Designing a nanobody against a clostridial DUF2922 domain-containing protein

A surface that mixes charged side chains, small polar groups and scattered hydrophobic carbon poses an awkward chemical problem. A binder has to displace water from the greasy parts while replacing the hydrogen bonds of any polar group it covers. The target here, a DUF2922 domain-containing protein from Clostridia, presents such a surface across helix, loop and strand.

The target sequence, which may be one domain of the protein: MEYSLSMTFVTETGDKVSMTVSGVKSDITKSEVSALMDTIIAKDVFLSKNGSLTAKYTAQLTQREVTKFDLQ

The starting nanobody (VHH): QVQLVESGGALVQPGGSLRLSCAASGFTFSDSYMRWYRQAPGKEREWVAGISPGGDITSYEDSVKGRFTISRDDARNTVYLQMNSLKPEDTAVYYCAAIVQSPGNPYLATQYWGQGTQVTVSS

Structure prediction before any mutation:
């Protein structure tokens, strides 16, 4: 079972930018997500023509389950 | 009126230390992310360090990790950059920046800049 965290931020120009992290723990908390997003905002690593990330917009945790069938 | 004033830049020898200060006014400092940038002659401005509202989260550019420390004093509306083990490559104008939220809209924010303070690391 695999969990992915999708995080959406607002830039200086008001645009929204998203990024996704795969393989996050299933019990990640709101506090841990918020702290991760604060880290990303504090660290100006997104160089875009829309400016730096300035605010947290939303985040969601997605569960993916894959069932494989052995047809031999 | 948002105002950011850096101070503490100086000429120091390699291996030396400096503490930069950035005094802020005209906004709710405790609600703002604060960042330090630097710009060396002939180069683009680069991010150095950042700190979240309340100070619980700090981040650093790789070349300064372990040498530089960002901190904030919300009672004095001031952010600091403690710079240790300085190298000639750290020579730059250092800029303080603040992410200031618009009143009434948490999704609108503007980044404001100070005027900069010169740090020179030379023998």
């Amino acid at each position: 079972m695999e969990y992915s965290l999708s995080m959406t931020f607002v830039t200086e120009t008001g645009d929204k930018v998203s990024m996704t992290v795969s393989g996050v723990k299933s019990d990640i908390t709101k506090s841990e997500v918020s702290a991760l997003m604060d880290t990303i905002i504090a660290k100006d690593v997104f160089l875009s023509k829309n400016g730096s990330l300035t605010a947290k917009y939303t985040a969601q945790l997605t569960q993916r389950e894959v069932t494989k069938f052995d047809l031999q | 009126q948002v105002q950011l004033v850096e101070s503490g830049g100086a000429l120091v020898q390699p291996g030396g230390s400096l503490r930069l200060s950035c005094a802020a006014s005209g906004f709710t400092f405790s609600d703002s992310y604060m960042r330090w940038y630097r710009q060396a002659p002939g180069k683009e401005r680069e991010w150095v360090a950042g700190i979240s509202p309340g100070g619980d989260i700090t981040s650093y550019e790789d070349s300064v990790k372990g040498r530089f420390t960002i901190s904030r004093d919300d009672a004095r509306n001031t952010v600091y950059l403690q710079m240790n083990s300085l190298k000639p490559e750290d020579t730059a104008v250092y800029y303080c920046a603040a992410i200031v939220q618009s009143p009434g809209n948490p999704y609108l924010a503007t980044q404001y800049w100070g005027q900069g303070t010169q740090v020179t690391v030379s023998s």

Nothing here is measured in the lab: structures and outcomes alike are computed predictions. Residues are numbered sequentially along each chain, without an antibody numbering scheme. Every edit is in the binder, and each mutant is built from and compared with the best design so far, called the reference. The first reference is the starting nanobody, which has no reliable placement on the target.

Mutant 1 combines p.Gly50Glu in CDR2 with p.Gln101Trp in CDR3. Neither original residue has contacts that can be trusted. The pair is predicted to diminish binding. The placement stays uncertain, so the structure cannot say whether the added charge or the bulky ring is responsible.

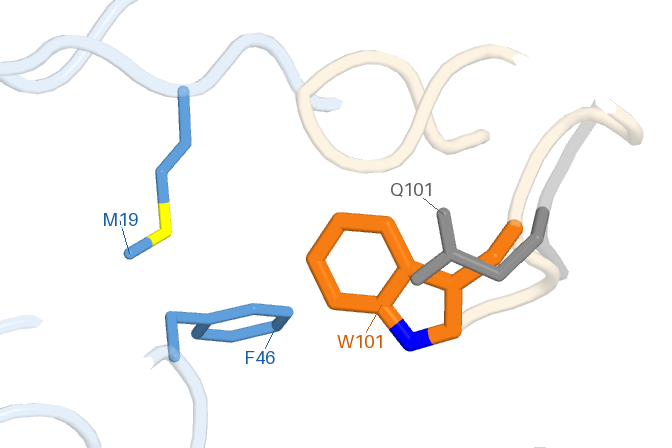
The p.Gln101Trp edit near target Met19 and Phe46, with the old binder overlaid on the new pose, the old side chain gray, the new one orange and target residues blue. In every panel, a dashed line is a polar contact in that particular model; the text goes by what most predictions agree on, which may be fewer bonds.

Mutant 2 makes two hydrophobic residues polar, through p.Ile57Ser in CDR2 and p.Ile99Asn in CDR3. Neither isoleucine has a defined partner in the reference. This mutant is predicted to bind more weakly. It also lacks a dependable pose, leaving no contacts to explain the result.

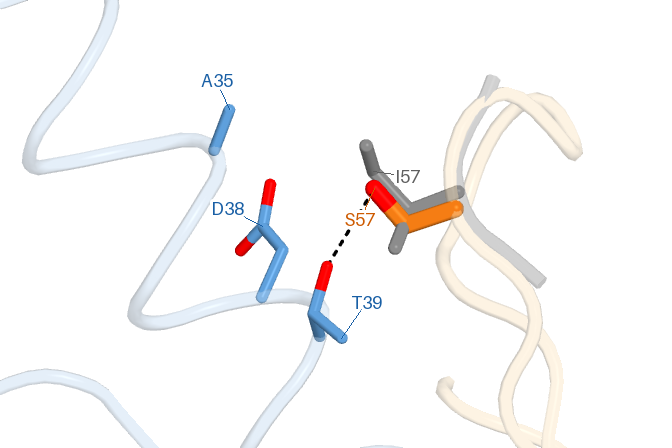
The p.Ile57Ser edit beside target Ala35, Asp38 and Thr39.

Mutant 3 carries p.Leu108Arg and p.Gln111Leu, at CDR3 positions with no assignable contacts. Together they are predicted to boost binding greatly, and this becomes the reference. The nanobody now has a defined pose, with Leu111 against target Glu12 and no consistent partner for Arg108. Leucine may suit the aliphatic stem of the glutamate, though neither edit can be credited alone.

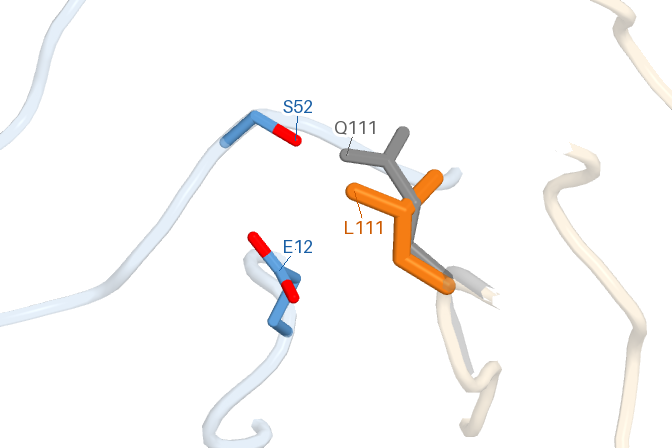
The p.Gln111Leu edit with target Glu12 and Ser52.

Mutant 4 pairs p.Gly50Ile in CDR2 with p.Tyr107Leu in CDR3. Gly50 only grazes target Ala42, while Tyr107 rests on target strand residues Val10 and Tyr57. The edits are expected to reduce affinity sharply, and the pose becomes unreliable. Crowding where glycine left room, loss of the aromatic ring, or both could account for this.

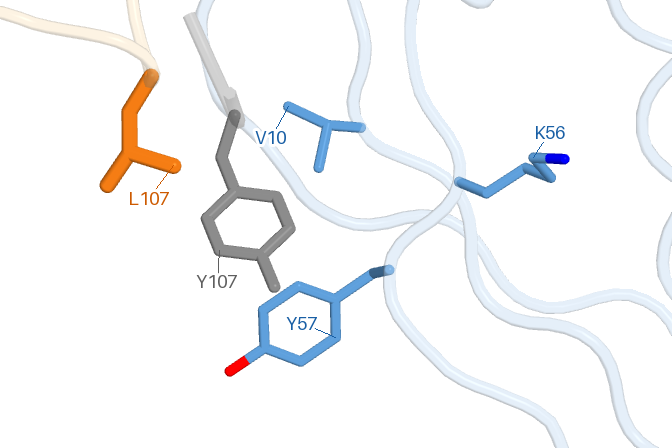
The p.Tyr107Leu edit, overlaid on the reference pose, with target Val10, Lys56 and Tyr57.

Mutant 5 has the single CDR2 edit p.Ser59His. Ser59 hydrogen-bonds to the backbone of target Thr39 and touches target Lys43. Weaker binding is predicted. Histidine touches both residues but makes no hydrogen bond. Binder Trp47 gains target Val45, while binder Arg35 loses its bond to the Lys43 backbone and packing on target Asp38 and Val10 also suffers. The larger ring probably nudges the whole interface.

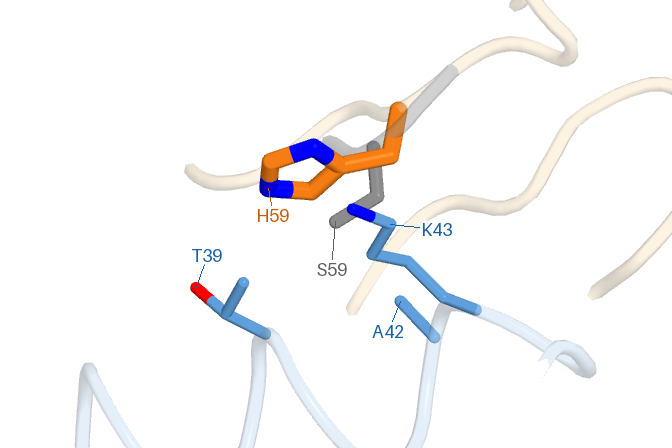
The p.Ser59His edit among target Thr39, Ala42 and Lys43.

Mutant 6 joins p.Ile57Val to the reversion p.Leu111Gln. Ile57 lies along the target helix at Ala35, Asp38 and Thr39, and Leu111 covers target Glu12. The combination is predicted to diminish binding. Valine no longer reaches Ala35, glutamine merely brushes target Glu12 and Ser52, and binder Arg35 releases the target Lys43 backbone. Thinner hydrophobic contact at either edited position is a plausible cause.

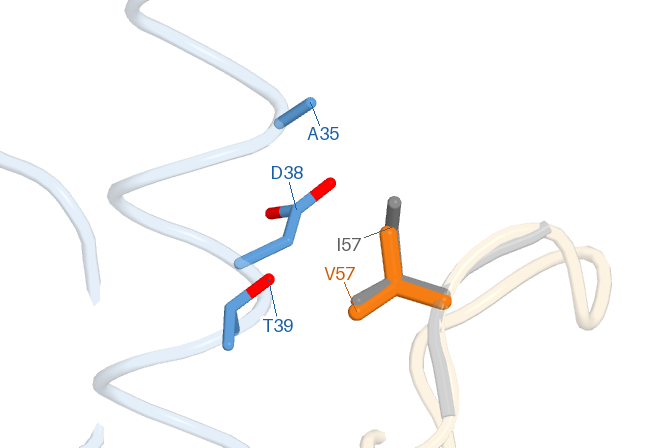
The p.Ile57Val edit alongside target Ala35, Asp38 and Thr39.

Mutant 7 introduces p.Arg35Tyr in CDR1 and p.Tyr107Val in CDR3. Arg35 hydrogen-bonds to the target backbone at Ile41, Lys43 and Leu53, bonds to target Ser52 and lies against Asp44. Tyr107 covers target Val10 and Tyr57. The mutant is predicted to bind far more weakly and cannot be placed with confidence. Tyrosine cannot reproduce arginine's fan of hydrogen-bond donors, which likely matters, although the ring at 107 is removed too.

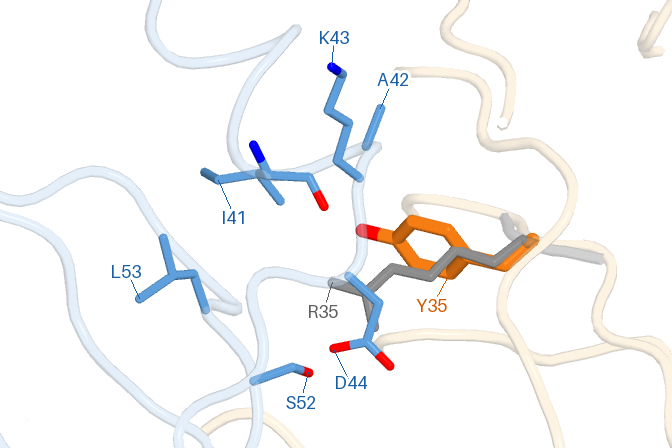
The p.Arg35Tyr edit, overlaid on the reference pose, with target Ile41 through Asp44, Ser52 and Leu53.

Mutant 8, p.Ser59Asn, replaces the serine that meets target Thr39 and Lys43. The edit is expected to reduce affinity. Asparagine preserves both local interactions, yet binder Arg35 loses its bond to target Lys43, binder Trp47 leaves target Ala42, and binder Ser52 leaves target Asp38. Fitting the longer amide may come at its neighbors' expense.

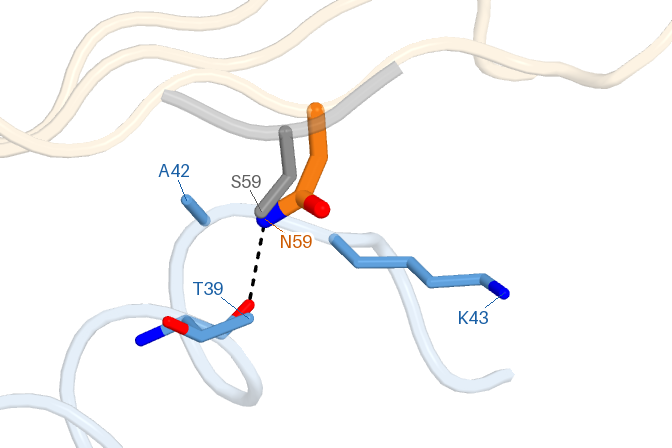
The p.Ser59Asn edit near target Thr39, Ala42 and Lys43.

Mutant 9 combines p.Arg35Asn and p.Ser59Thr. Both old residues bond to target backbone, the arginine at Ile41, Lys43 and Leu53, the serine at Thr39. A large loss of binding is predicted, and no trustworthy pose remains. Asparagine is probably too short to bridge arginine's partners, while the effect of threonine cannot be separated.

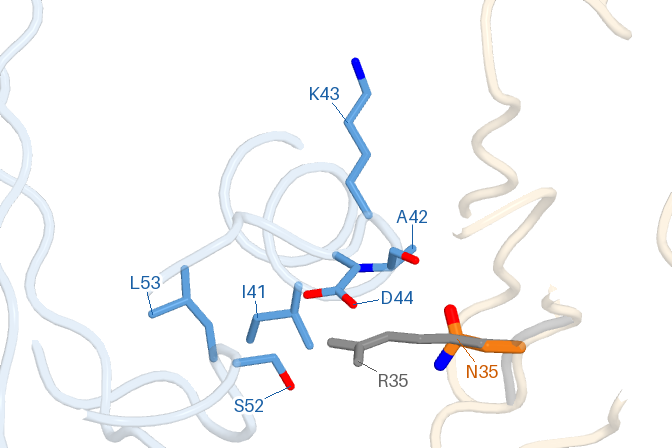
The p.Arg35Asn edit, overlaid on the reference pose, with target Ile41 through Asp44, Ser52 and Leu53.

Mutant 10 applies p.Tyr107Lys and p.Leu111Asn, where tyrosine contacts target Val10 and Tyr57 and leucine contacts target Glu12. These edits are predicted to diminish binding greatly. Lys107 touches Tyr57 and bonds to its backbone but loses Val10, and Asn111 bonds to target Glu12 and Ser52. Binder Trp47 gains target Val45 as binder Arg35 loses its Lys43 bond. The new hydrogen bonds may not repay the cost of stripping water from these polar side chains.

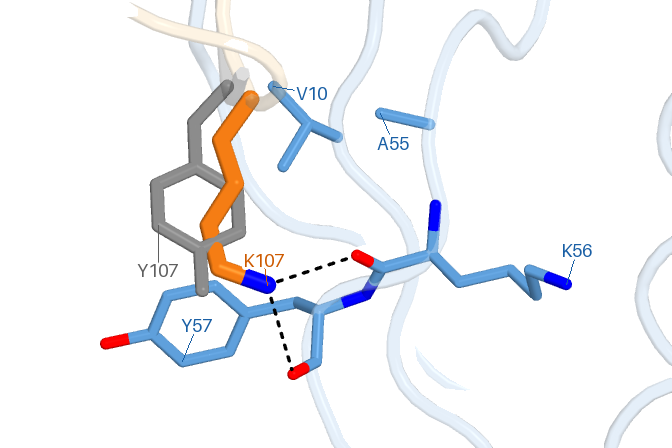
The p.Tyr107Lys edit with target Val10, Ala55, Lys56 and Tyr57.

Mutant 11 puts two leucines into CDR2, p.Gly50Leu and p.Ser59Leu. The glycine sits just within reach of target Ala42, and the serine meets target Thr39 and Lys43. Affinity is expected to fall steeply, and the placement becomes uncertain. The added bulk may keep this face of the nanobody from settling against the helix.

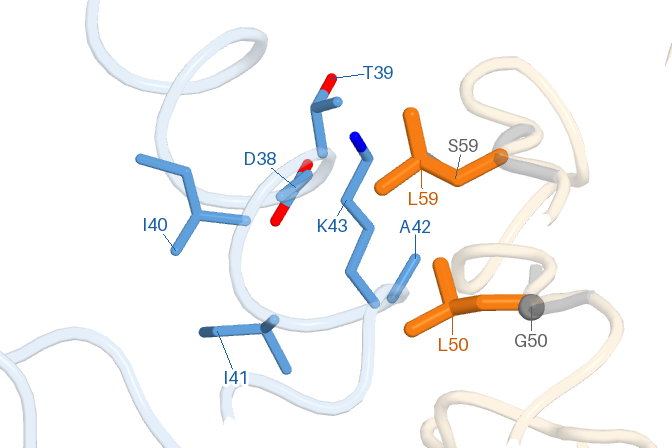
The p.Ser59Leu and p.Gly50Leu edits, overlaid on the reference pose, with target Asp38 through Lys43.

Mutant 12, p.Tyr107Ile, changes only the ring that lies on target Val10 and Tyr57. It is predicted to bind more weakly. Isoleucine keeps Tyr57 and loses Val10, suggesting that a short, branched side chain covers this strand surface less well than a flat ring.

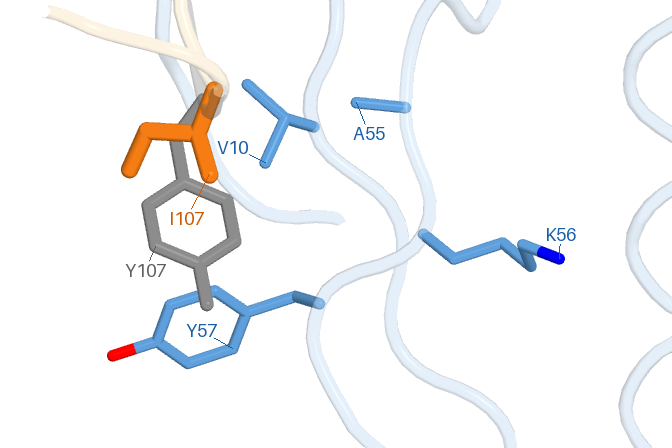
The p.Tyr107Ile edit beside target Val10, Ala55, Lys56 and Tyr57.

Mutant 13 replaces the same tyrosine, with the same partners, through p.Tyr107Met. This is expected to reduce affinity. Methionine reaches both target Val10 and Tyr57, but binder Arg35 and Ser59 lose their bonds to target Lys43 and Thr39, and binder Leu111 slips off target Glu12. Reaching the same partners seems insufficient, and the rigid ring may help set the binder's orientation.

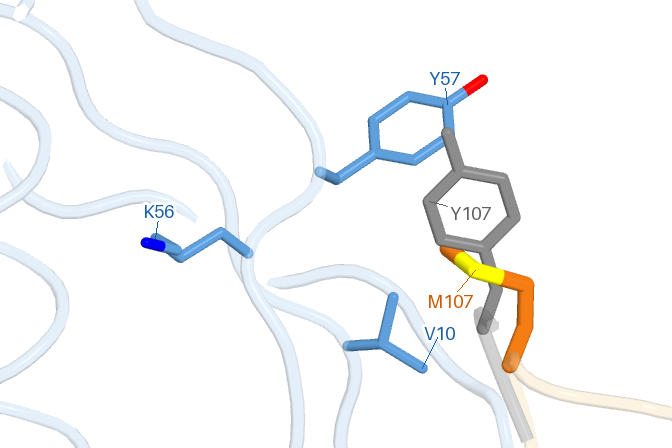
The p.Tyr107Met edit with target Val10, Lys56 and Tyr57.

Mutant 14 carries p.Asp31Thr in CDR1 and p.Ser59Val in CDR2. Asp31 has no persistent target contact, whereas Ser59 bonds to the target Thr39 backbone and touches Lys43. The mutant is predicted to bind more tightly and becomes the reference. Thr31 stays off the target, and Val59 gives up the hydrogen bond to nestle against target Ala42 and Lys43. Binder Trp47, Ser52 and Tyr107 lose packing on target Ala42, Asp38 and Val10, respectively. A compact hydrophobe may suit position 59, but removing a negative charge from the binder could also help against this acidic site.

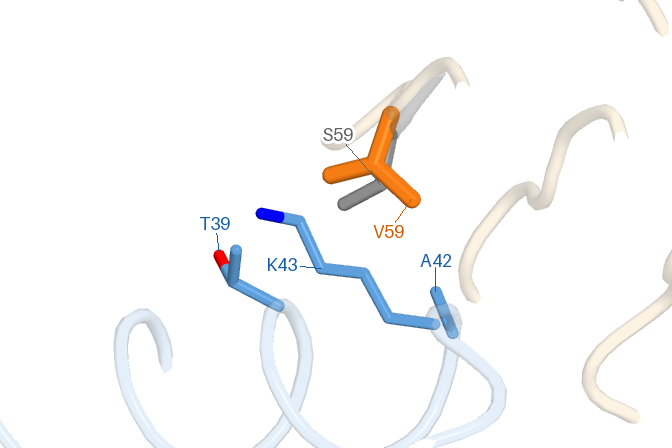
The p.Ser59Val edit among target Thr39, Ala42 and Lys43.

Mutant 15 pairs p.Tyr33Arg in CDR1 with p.Ile99Gln in CDR3. Tyr33 hydrogen-bonds to target Asp38 and lies across Asp38, Ile41 and Ala42, while Ile99 touches target Thr54. The edits are predicted to diminish binding severely, leaving no credible pose. Arginine could in principle pair with Asp38, so the loss may reflect the missing ring, the added polarity at 99, or both.

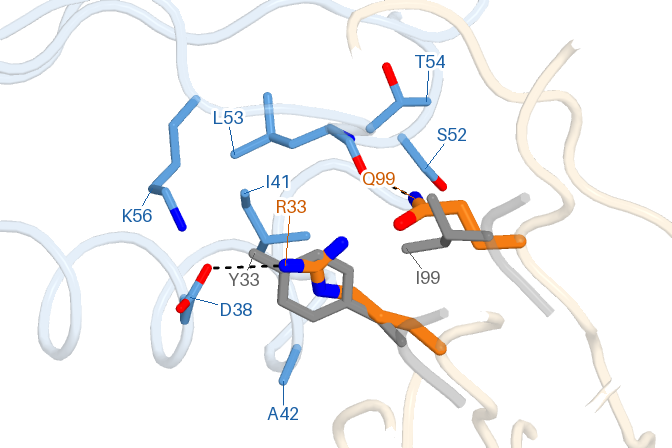
The p.Tyr33Arg and p.Ile99Gln edits with target residues including Asp38, Ile41, Ala42 and Thr54.

Mutant 16 combines p.Tyr107Leu and p.Leu111Lys. In this reference, Tyr107 contacts target Tyr57 and Leu111 contacts target Glu12. Much weaker binding is predicted. Yet Leu107 touches target Val10 and Tyr57, Lys111 forms a salt bridge with Glu12 and a hydrogen bond to target Ser52, and binder Gln101 bonds to the target Thr54 backbone. These contacts do not explain the loss, though partly burying a lysine could be costly.

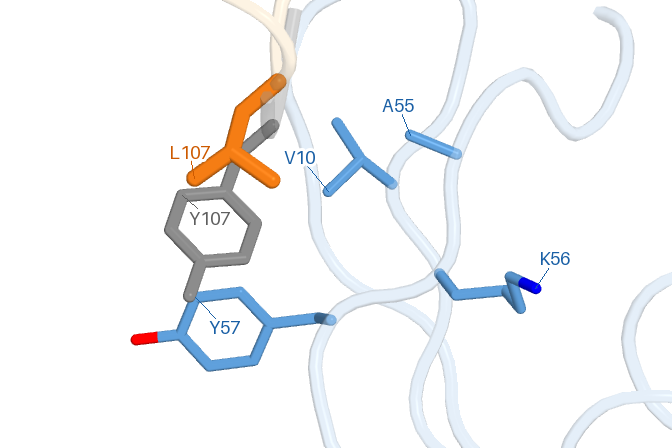
The p.Tyr107Leu edit near target Val10, Lys56 and Tyr57.

Mutant 17 removes one hydroxyl and adds another, with p.Ser52Ala in CDR2 and p.Ala109Ser in CDR3. Binder Ser52 skims target Asp38, and Ala109 rests on target Thr54. Predicted binding is essentially unchanged, so the reference stays. Ala52 sits against Asp38 and Ser109 keeps Thr54. Both positions may tolerate small substitutions, unless opposing effects cancel.

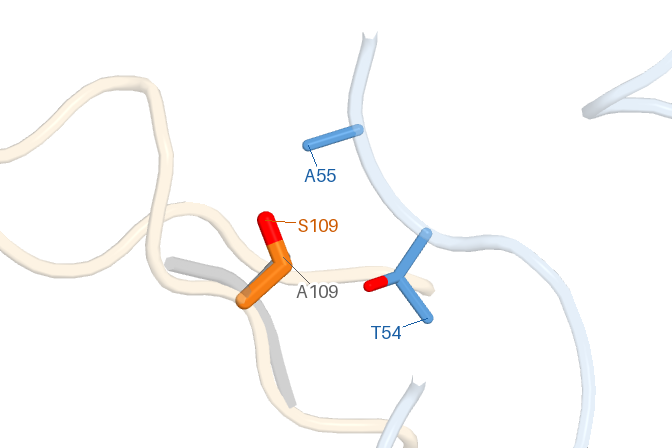
The p.Ala109Ser edit beside target Thr54 and Ala55.

Mutant 18, p.Thr110Tyr, alters a CDR3 residue with no lasting target partner. It is expected to enhance affinity and becomes the reference. Tyr110 has no steady partner either, but neighboring Arg108 now hydrogen-bonds to the backbone of target Glu12 and Thr13 and lies against Gly14. The benefit is probably indirect, with the ring favoring a loop shape that presents the arginine.

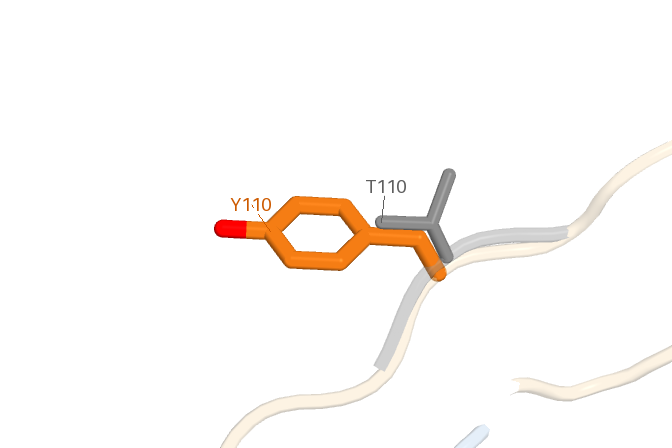
The p.Thr110Tyr edit, with no target residue near enough to draw.

Mutant 19, p.Leu111Phe, enlarges the residue resting on target Glu12. It is predicted to bind far more weakly. Phenylalanine still meets Glu12, but binder Arg108 loses target Thr13 and Gly14, and the backbone of binder Ala109 loses its hydrogen bond to target Thr54. The ring likely pushes this stretch of CDR3 out of position.

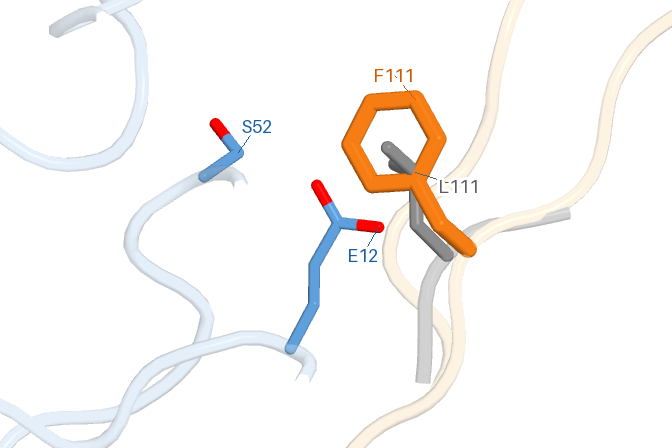
The p.Leu111Phe edit with target Glu12 and Ser52.

The best design overall is mutant 18, which carries p.Asp31Thr, p.Ser59Val, p.Leu108Arg, p.Thr110Tyr and p.Gln111Leu. It is predicted to bind far more tightly than the starting nanobody, and its modelled interface is confident.

Its sequence: QVQLVESGGALVQPGGSLRLSCAASGFTFSTSYMRWYRQAPGKEREWVAGISPGGDITVYEDSVKGRFTISRDDARNTVYLQMNSLKPEDTAVYYCAAIVQSPGNPYRAYLYWGQGTQVTVSS

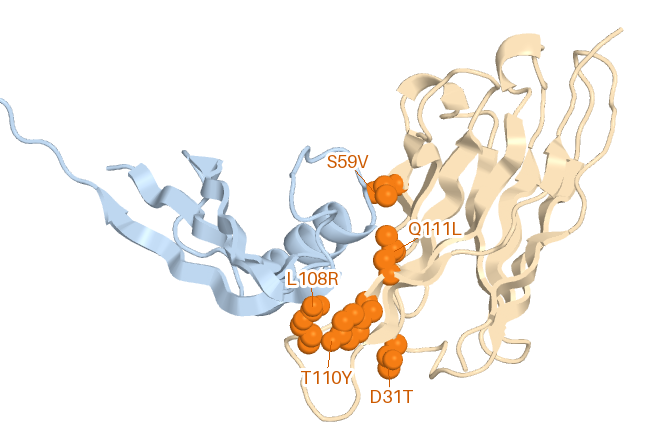
The whole final complex, with the target pale blue, the binder pale orange and side chains that differ from the start as orange spheres.

Along the target helix, the predictions favor close packing from binder Tyr33, which also hydrogen-bonds to target Asp38, and from Ile57 and a compact residue at 59. Valine occupies 59 in the best design, while histidine and asparagine each fare worse than serine. At the adjoining loop, binder Arg35 bonds to the target Ile41 and Leu53 backbone and to Ser52, and forms a salt bridge with Asp44. Framework Tyr37 also bonds to Asp44, and framework Trp47 bonds to the target Ala42 backbone while covering Lys43 through Val45. Keeping binder Tyr33, Arg35 and Gly50 looks prudent, although each is replaced only alongside another edit.

Across the target strands and the loop bearing Glu12, the predictions favor aromatic tyrosine at binder position 107, a medium-sized aliphatic leucine at 111, and Ile99 with a small residue at 109 over target Thr54. They also favor Tyr110, which appears to help Arg108 reach the target backbone. They argue against bulk at 50 and 59, a nonaromatic residue at 107 and phenylalanine at 111. Trading the hydrophobic contact at 111 for a polar one also looks unpromising: every pair of edits that does so is predicted to weaken binding, even when new hydrogen bonds or a salt bridge appear.